The target is the UPF0250 protein Pfl01_4965 from Pseudomonas fluorescens: MTDTEVKAPKIEFPQVDYPVKVISDTGVGNKDKIIDIVKKHARINDERVDERQSSNGKYTTIQLHIVATDQDQLYNINSELRATGFVHMVL

The starting binder was a 122-residue nanobody: EVQLVESGGGLVQPGGSLRLSCAASGFTFSSYDMAWYRQAPGKGRELVAGISYKGFTDYADSVKGRFTISRDNAKNTLYLQMNSLRPEDTAVYYCAAIGFIAYSGGDGYDYWGQGTLVTVSS

Modelled complex:
């Protein structure tokens, strides 16, 4: 009998390799704008940036890894990315 | 007053299917991004799938092609269809409101359900 009642886990900061996934419209310069926004708030490992397009090429998924320092930092990244108008989801 | 209630978990054989549901109340469901997370004993929380308020979806690599996230805004319900289940999918699955968390700030970071247990074993 497994009884795994688990409260939602708290994130302990800092997280030195925190994954951030951004789904956006594909477009010239959109990746650079996304990276620029994230860099305003967090250190990124530039060698660990992955990019993938949807099968029809309309959407681009970018996986970034950042040093996450607190929840307000993550909130601000999310808010600025969504304010671009071409970002659909930040996970 | 936000409530997220998961259901649909259970014991299933490898290769089997389950459909998880998450009933949401206390917020404007149709305006928020939603996600499923899972946590196996002794492991950290893992994102399984996310769905935006507009219906865009994304999946962890480990579940792509096998799991489908969906939402029914008329019923305030989030779903996860899980096919071709494997023993490594065994975990407690949690429903989460992401967009609400991203906009709220402060110490109200997450709204989570209590979870529903999925056990995949032969």
């Amino acid at each position: 009998m497994t009884d795994t009642e688990v409260k939602a886990p708290k994130i302990e900061f800092p997280q030195v390799d925190y994954p951030v996934k951004v789904i956006s419209d594909t477009g010239v310069g959109n990746k650079d704008k996304i990276i620029d926004i994230v860099k305003k708030h967090a250190r990124i490992n530039d060698e660990r940036v992955d990019e993938r397009q949807s099968s029809n090429g309309k959407y681009t998924t970018i996986q970034l890894h950042i040093v996450a320092t607190d929840q307000d930092q993550l909130y601000n990244i999310n808010s600025e990315l969504r304010a671009t108008g071409f970002v659909h989801m930040v996970l | 007053e936000v409530q997220l209630v998961e259901s649909g978990g259970g014991l299933v054989q490898p290769g089997g299917s389950l459909r998880l549901s998450c009933a949401a109340s206390g917020f404007t469901f149709s305006s928020y991004d939603m996600a499923w997370y899972r946590q196996a004993p002794g492991k950290g929380r893992e994102l399984v799938a996310g769905i935006s308020y507009k219906g865009f979806t994304d999946y962890a690599d480990s579940v792509k092609g096998r799991f489908t996230i969906s939402r029914d805004n008329a019923k305030n319900t989030l779903y996860l269809q899980m096919n071709s289940l494997r023993p490594e999918d065994t975990a407690v699955y949690y429903c989460a409101a992401i967009g609400f968390i991203a906009y709220s700030g402060g110490d109200g970071y997450d709204y989570w359900g209590q979870g529903t247990l999925v056990t995949v074993s032969s």

The site spanned a target helix (Gln71 to Arg82), neighboring strands and an N-terminal loop. At the helix, binder Asp33 formed a salt bridge with Arg82 and binder Tyr109 lay against Gln71. On the strands, the binder's CDR2 loop covered Ile23, Tyr59, His88 and Met89, while its Asp58 and Asp61 paired with target Lys21 and Arg52. Numbering is sequential along each chain and follows no antibody scheme. The structures were all modeled, so every effect on binding is a prediction.

The first variant combined Phe56→Trp + Ala102→Phe + Tyr109→Thr. Phe56 had rested on target Tyr59 and His88, Ala102 had grazed Tyr75, and Tyr109 had met Gln71. With these swaps, predicted affinity fell, and the starting design remained the parent sequence, the base for further swaps. No reliable pose emerged to show which change was responsible.

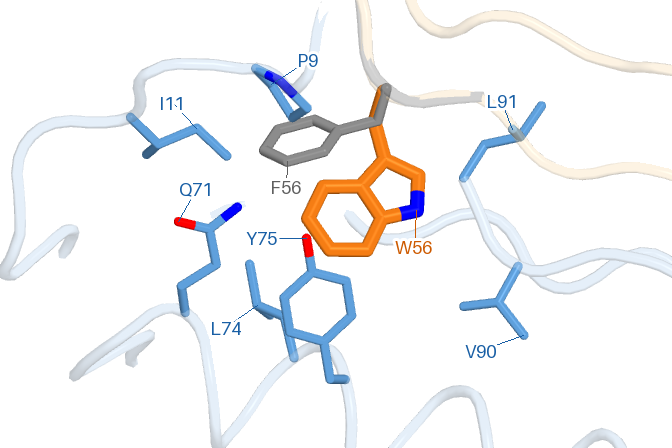
Phe56→Trp near target Gln71, Tyr75 and Leu91, with the old side chain in gray overlaid on the new pose, the new one in orange and the target's residues in blue. Only one of the repeated predictions is pictured each time, with dashes for its possible hydrogen bonds; the discussion ignores those that don't recur across predictions.

Ala102→Arg + Tyr103→Glu replaced two CDR3 residues that only brushed target Tyr75. The pair shifted predicted binding favorably and became part of the parent sequence. Neither new residue held a lasting contact with the target, so the contacts do not explain the gain.

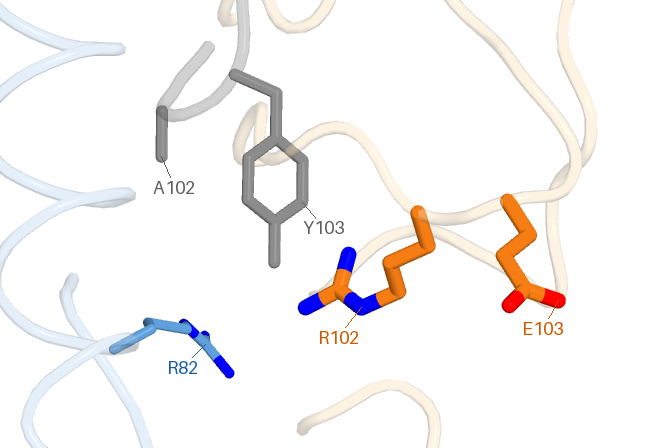
Ala102→Arg + Tyr103→Glu, with target Arg82.

Phe100→Val shrank a CDR3 side chain that lay against target Asn78 and Arg82. The modeled interface bound about as well as before, and the swap was not kept. Val100 found no stable partner and the salt bridge to target Arg52 disappeared, but new contacts, including a bridge from binder Asp107 to target Lys10, may have compensated.

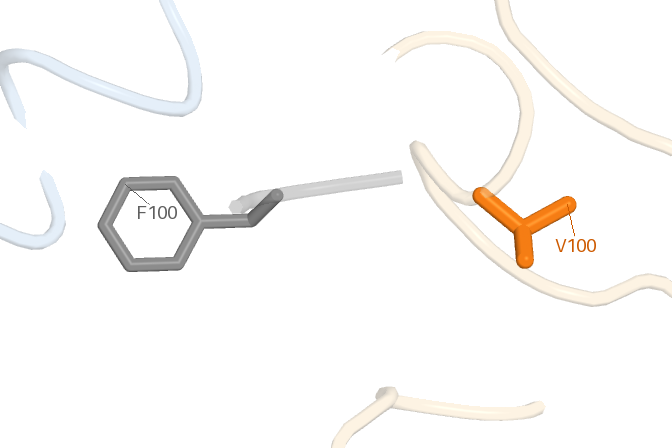
Phe100→Val, with no target residue near enough to draw.

Gly50→Phe + Ile51→Leu altered CDR2, where both old residues had skimmed target Met89 and Gly50 also approached Leu91. This was predicted to make a far poorer binder, and the parent sequence stood. The variant could not be placed with confidence. A ring may be hard to fit where glycine sat, although the two swaps were not separated.

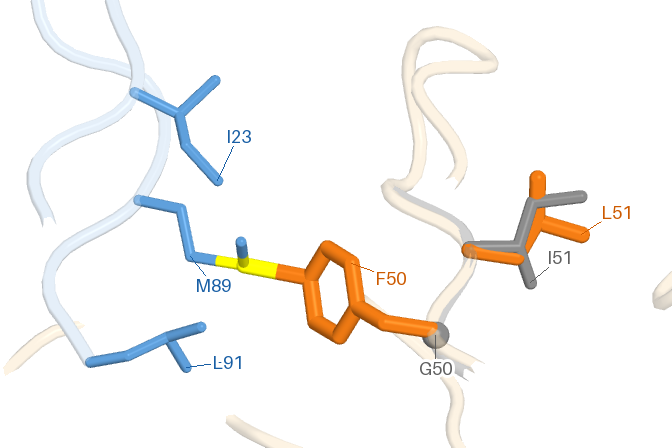
Gly50→Phe + Ile51→Leu, with target Ile23, Met89 and Leu91.

Next came Gly50→Trp + Tyr109→Lys + Tyr111→Val. Gly50 had lightly touched target Met89 and Leu91, Tyr109 had leaned on Gln71 and hydrogen-bonded to Asp72, and Tyr111 had grazed Ala8. The complex was predicted to be looser, and the swaps were dropped. In a shifted pose, Trp50 reached target Ile23, Met89 and Leu91, Lys109 met Tyr18 and Leu91, and Val111 met Val6. Binder Asp58, however, lost Lys21 and Ile23. Both variants with a large residue at position 50 fit the idea that bulk there displaces CDR2.

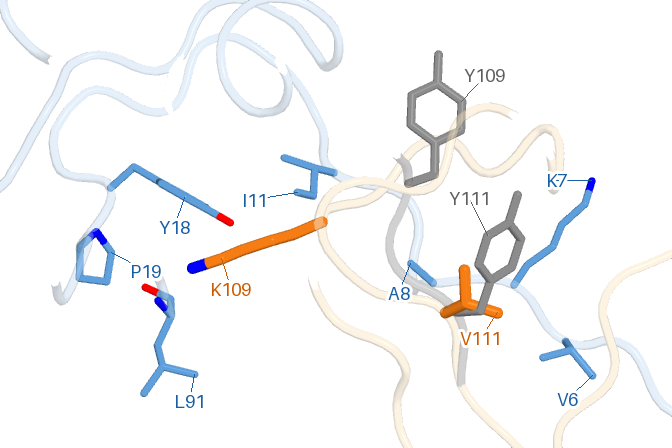
Tyr109→Lys + Tyr111→Val, with target residues including Val6, Tyr18 and Leu91.

In Phe100→Tyr + Gly108→Asn, the old phenylalanine had contacted target Asn78 and Arg82, and the glycine had just reached Tyr75. Computed binding shifted unfavorably, so the parent sequence stayed. Tyr100 moved to target Gln71, Leu74 and Tyr75, and Asn108 hydrogen-bonded to Gln71. The pose changed, pulling binder Leu47 off Lys21 and Leu91 and binder Asp61 off Arg52. The new helix contacts seem to have come at the strands' expense.

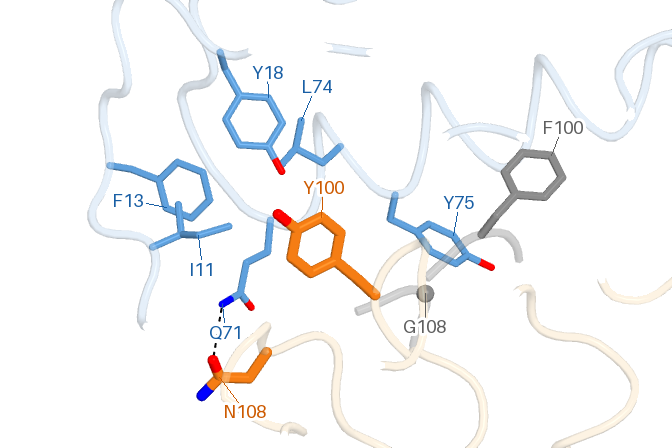
Phe100→Tyr + Gly108→Asn, with target residues including Gln71, Leu74 and Tyr75.

Gly99→Asp put a charge on a CDR3 position in faint contact with target Asn78. Predicted affinity probably fell, and the swap was set aside. Asp99 only brushed target Tyr75, while binder Phe56 lost contact with Ile23 and Met89. A carboxylate is costly to take out of water, and this one gained no salt bridge, which may have counted against it.

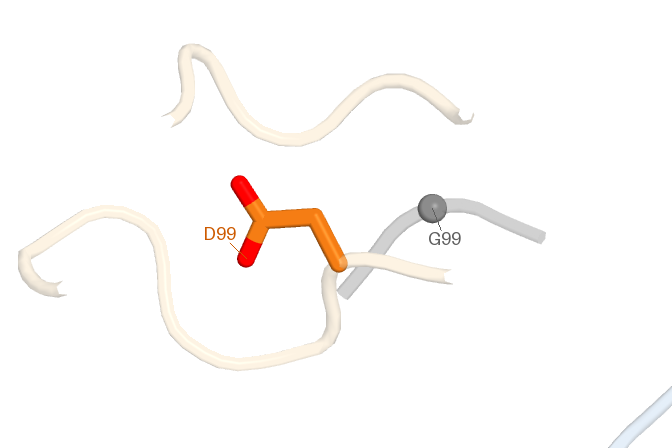
Gly99→Asp, with no target residue within drawing range.

Phe100→Val + Gly108→Asp changed the ring beside target Asn78 and Arg82 and the glycine near Tyr75. The interface was predicted to bind worse, and the pair was discarded. There was no dependable pose to inspect. Since Val100 alone had been roughly neutral in this parent sequence, suspicion falls on Asp108, by itself or in combination.

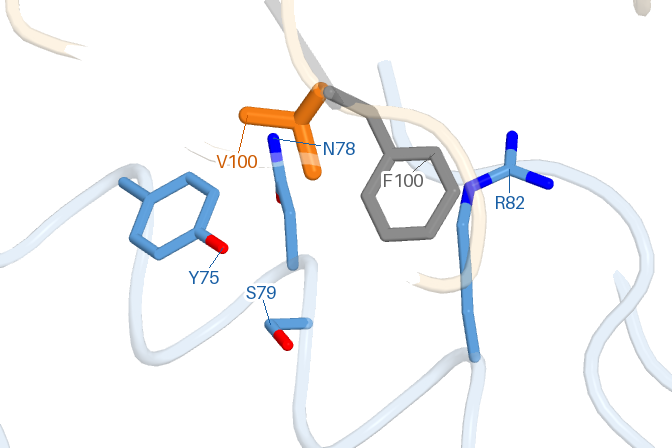
Phe100→Val, with target Tyr75, Asn78, Ser79 and Arg82.

Gly99→His + Tyr109→Ser replaced the glycine near target Asn78 and the tyrosine that engaged Gln71 and Asp72. The prediction was an essentially unchanged binder, and neither swap was kept. His99 grazed target Tyr75, and Ser109 sat against Gln71 and Leu74 without the hydrogen bond to Asp72. The ring at 109 thus appeared dispensable, at least alongside His99.

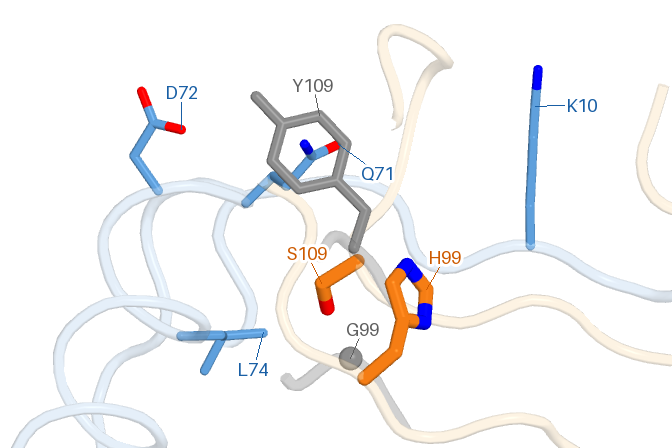
Gly99→His + Tyr109→Ser, with target Lys10, Gln71, Asp72 and Leu74.

Ile98→Tyr enlarged a CDR3 residue in slight contact with target Asn78, Val90 and Leu91. The modeled complex was looser, so isoleucine stayed. Tyr98 settled against Leu91, but the binder shifted, losing its Leu47 contact with Lys21 and its Asp61 bridge to Arg52. The ring probably needed more room than the original pose allowed.

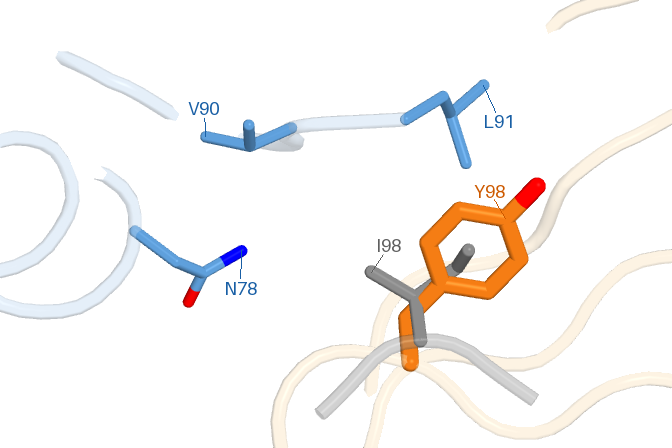
Ile98→Tyr, with target Asn78, Val90 and Leu91.

Tyr53→Asp + Gly99→Pro + Asp107→Thr spanned CDR2 and CDR3. Tyr53 had no consistent partner, while Gly99 and Asp107 had skimmed target Asn78 and Lys10, respectively. Predicted affinity rose sharply, and this became the parent sequence. Asp53 joined Asp33 in bridging to target Arg82. Pro99 lay against Tyr75 and made a backbone hydrogen bond to Asn78, while Thr107 held no regular contact. The backbones of binder Phe100 and Arg102 also gained hydrogen bonds to Ser79 and Tyr75. Proline restricts backbone motion and may have shaped CDR3 to the helix while the added acid secured Arg82, but no variant separated these contributions.

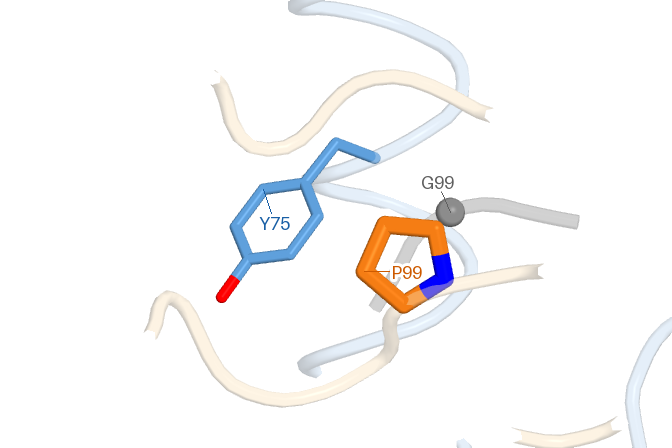
Gly99→Pro, with target Tyr75.

Phe56→Val trimmed the CDR2 side chain resting on target Tyr59 and His88. It shifted predicted binding favorably and was carried forward. Valine kept both contacts. Binder Asp33 now reached Met89, and target Arg52 regained its bridge to Asp61 and added a hydrogen bond to the backbone of the binder's own Tyr59. The smaller hydrophobic group plausibly let CDR2 seat better on the strands.

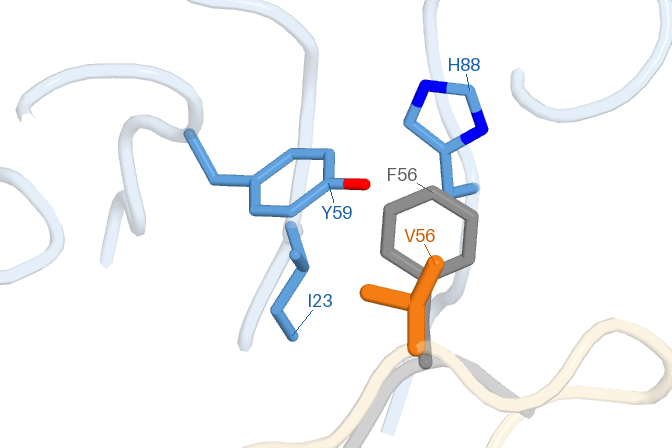
Phe56→Val, with target Ile23, Tyr59 and His88.

Thr57→Ile + Arg102→Phe followed. Thr57 had grazed target Met89, and Arg102 by now formed a salt bridge with Asp72 as well as lying against Tyr75. The computed interface bound much the same, and the parent sequence was retained. Ile57 remained marginal, and Phe102 kept only the backbone hydrogen bond to Tyr75. The bridge to Asp72 may therefore have added little, unless something offset its loss.

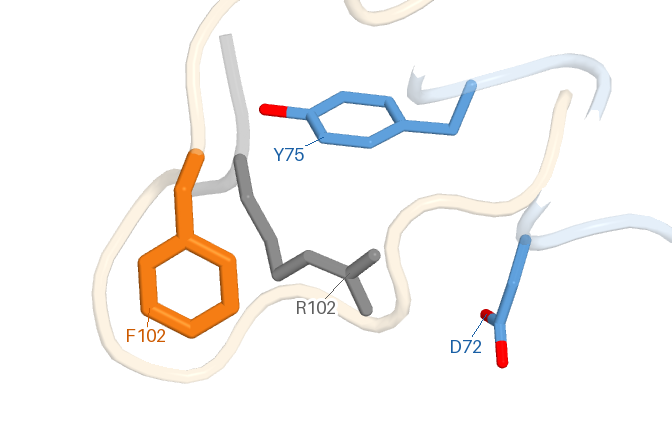
Arg102→Phe, with target Asp72 and Tyr75.

Phe100→Val was then tried in the updated parent sequence, where Phe100 lay against target Arg82 and its backbone hydrogen-bonded to Ser79. It was predicted to make a poorer binder and was not kept. Val100 moved to Gln71 and Tyr75, and the backbone bonds from binder Pro99 to Asn78 and binder Arg102 to Tyr75 broke. The ring may now have been anchoring a network absent when the same swap was neutral, a reminder that a swap's effect depends on its neighbors.

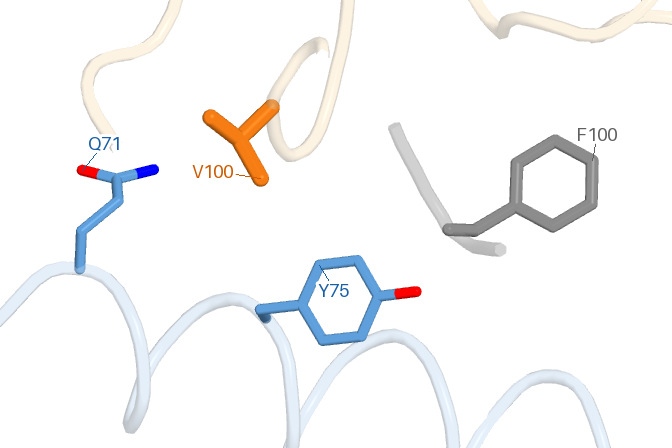
Phe100→Val, with target Gln71 and Tyr75.

Asp33→His + Phe100→Thr changed two partners of target Arg82, the CDR1 acid that also touched Met89 and the CDR3 residue that also bonded to Ser79. The predicted complex was far looser, and the parent sequence stood. His33 still met Arg82 and Met89 and hydrogen-bonded to Arg82 and the His88 backbone, but Thr100 scarcely reached Arg82. Binder Asp53 lost its salt bridge too. Stripping Arg82 of both acids and the ring is a likely cause, though each swap's share is unknown.

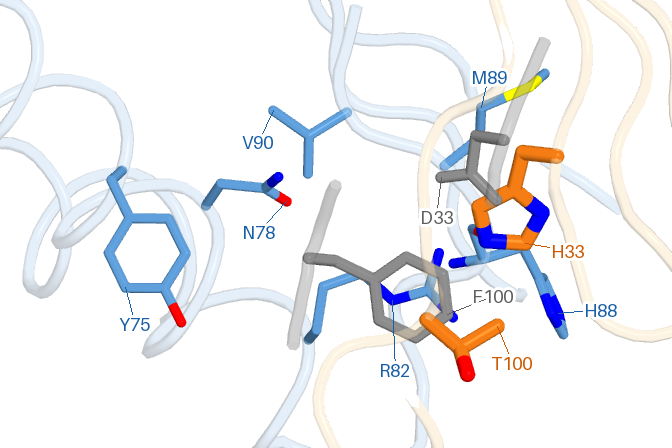
Asp33→His + Phe100→Thr, with target residues including Arg82, His88 and Met89.

The best design carried Tyr53→Asp + Phe56→Val + Gly99→Pro + Ala102→Arg + Tyr103→Glu + Asp107→Thr. It had a confidently modeled interface and was predicted to bind far better than the start: EVQLVESGGGLVQPGGSLRLSCAASGFTFSSYDMAWYRQAPGKGRELVAGISDKGVTDYADSVKGRFTISRDNAKNTLYLQMNSLRPEDTAVYYCAAIPFIRESGGTGYDYWGQGTLVTVSS

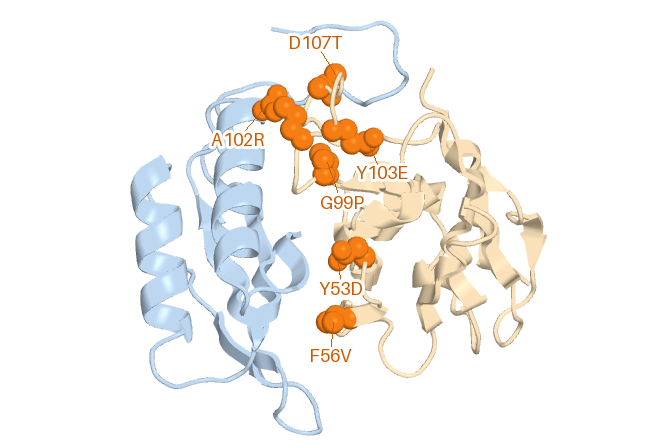
The final complex, with the target pale blue, the binder pale orange and side chains that differ from the start as orange spheres.

On the target's helix, the predictions favor surrounding Arg82 with acids at binder positions 33 and 53 and phenylalanine at 100. They also favor a CDR3 whose backbone hydrogen-bonds to Tyr75, Asn78 and Ser79, as seen with proline at 99, while the side chains at 102 and 109 appear more negotiable. On the strands, they favor a compact hydrophobic residue at 56, with binder Leu47 and Ser52 covering target Leu91 and Met89, and acids at 58 and 61 facing Lys21 and Arg52. They argue against large rings at 50 and 98, more tentatively against acids at 99 and 108, and against new contacts gained by pulling the binder off its footing on the strands.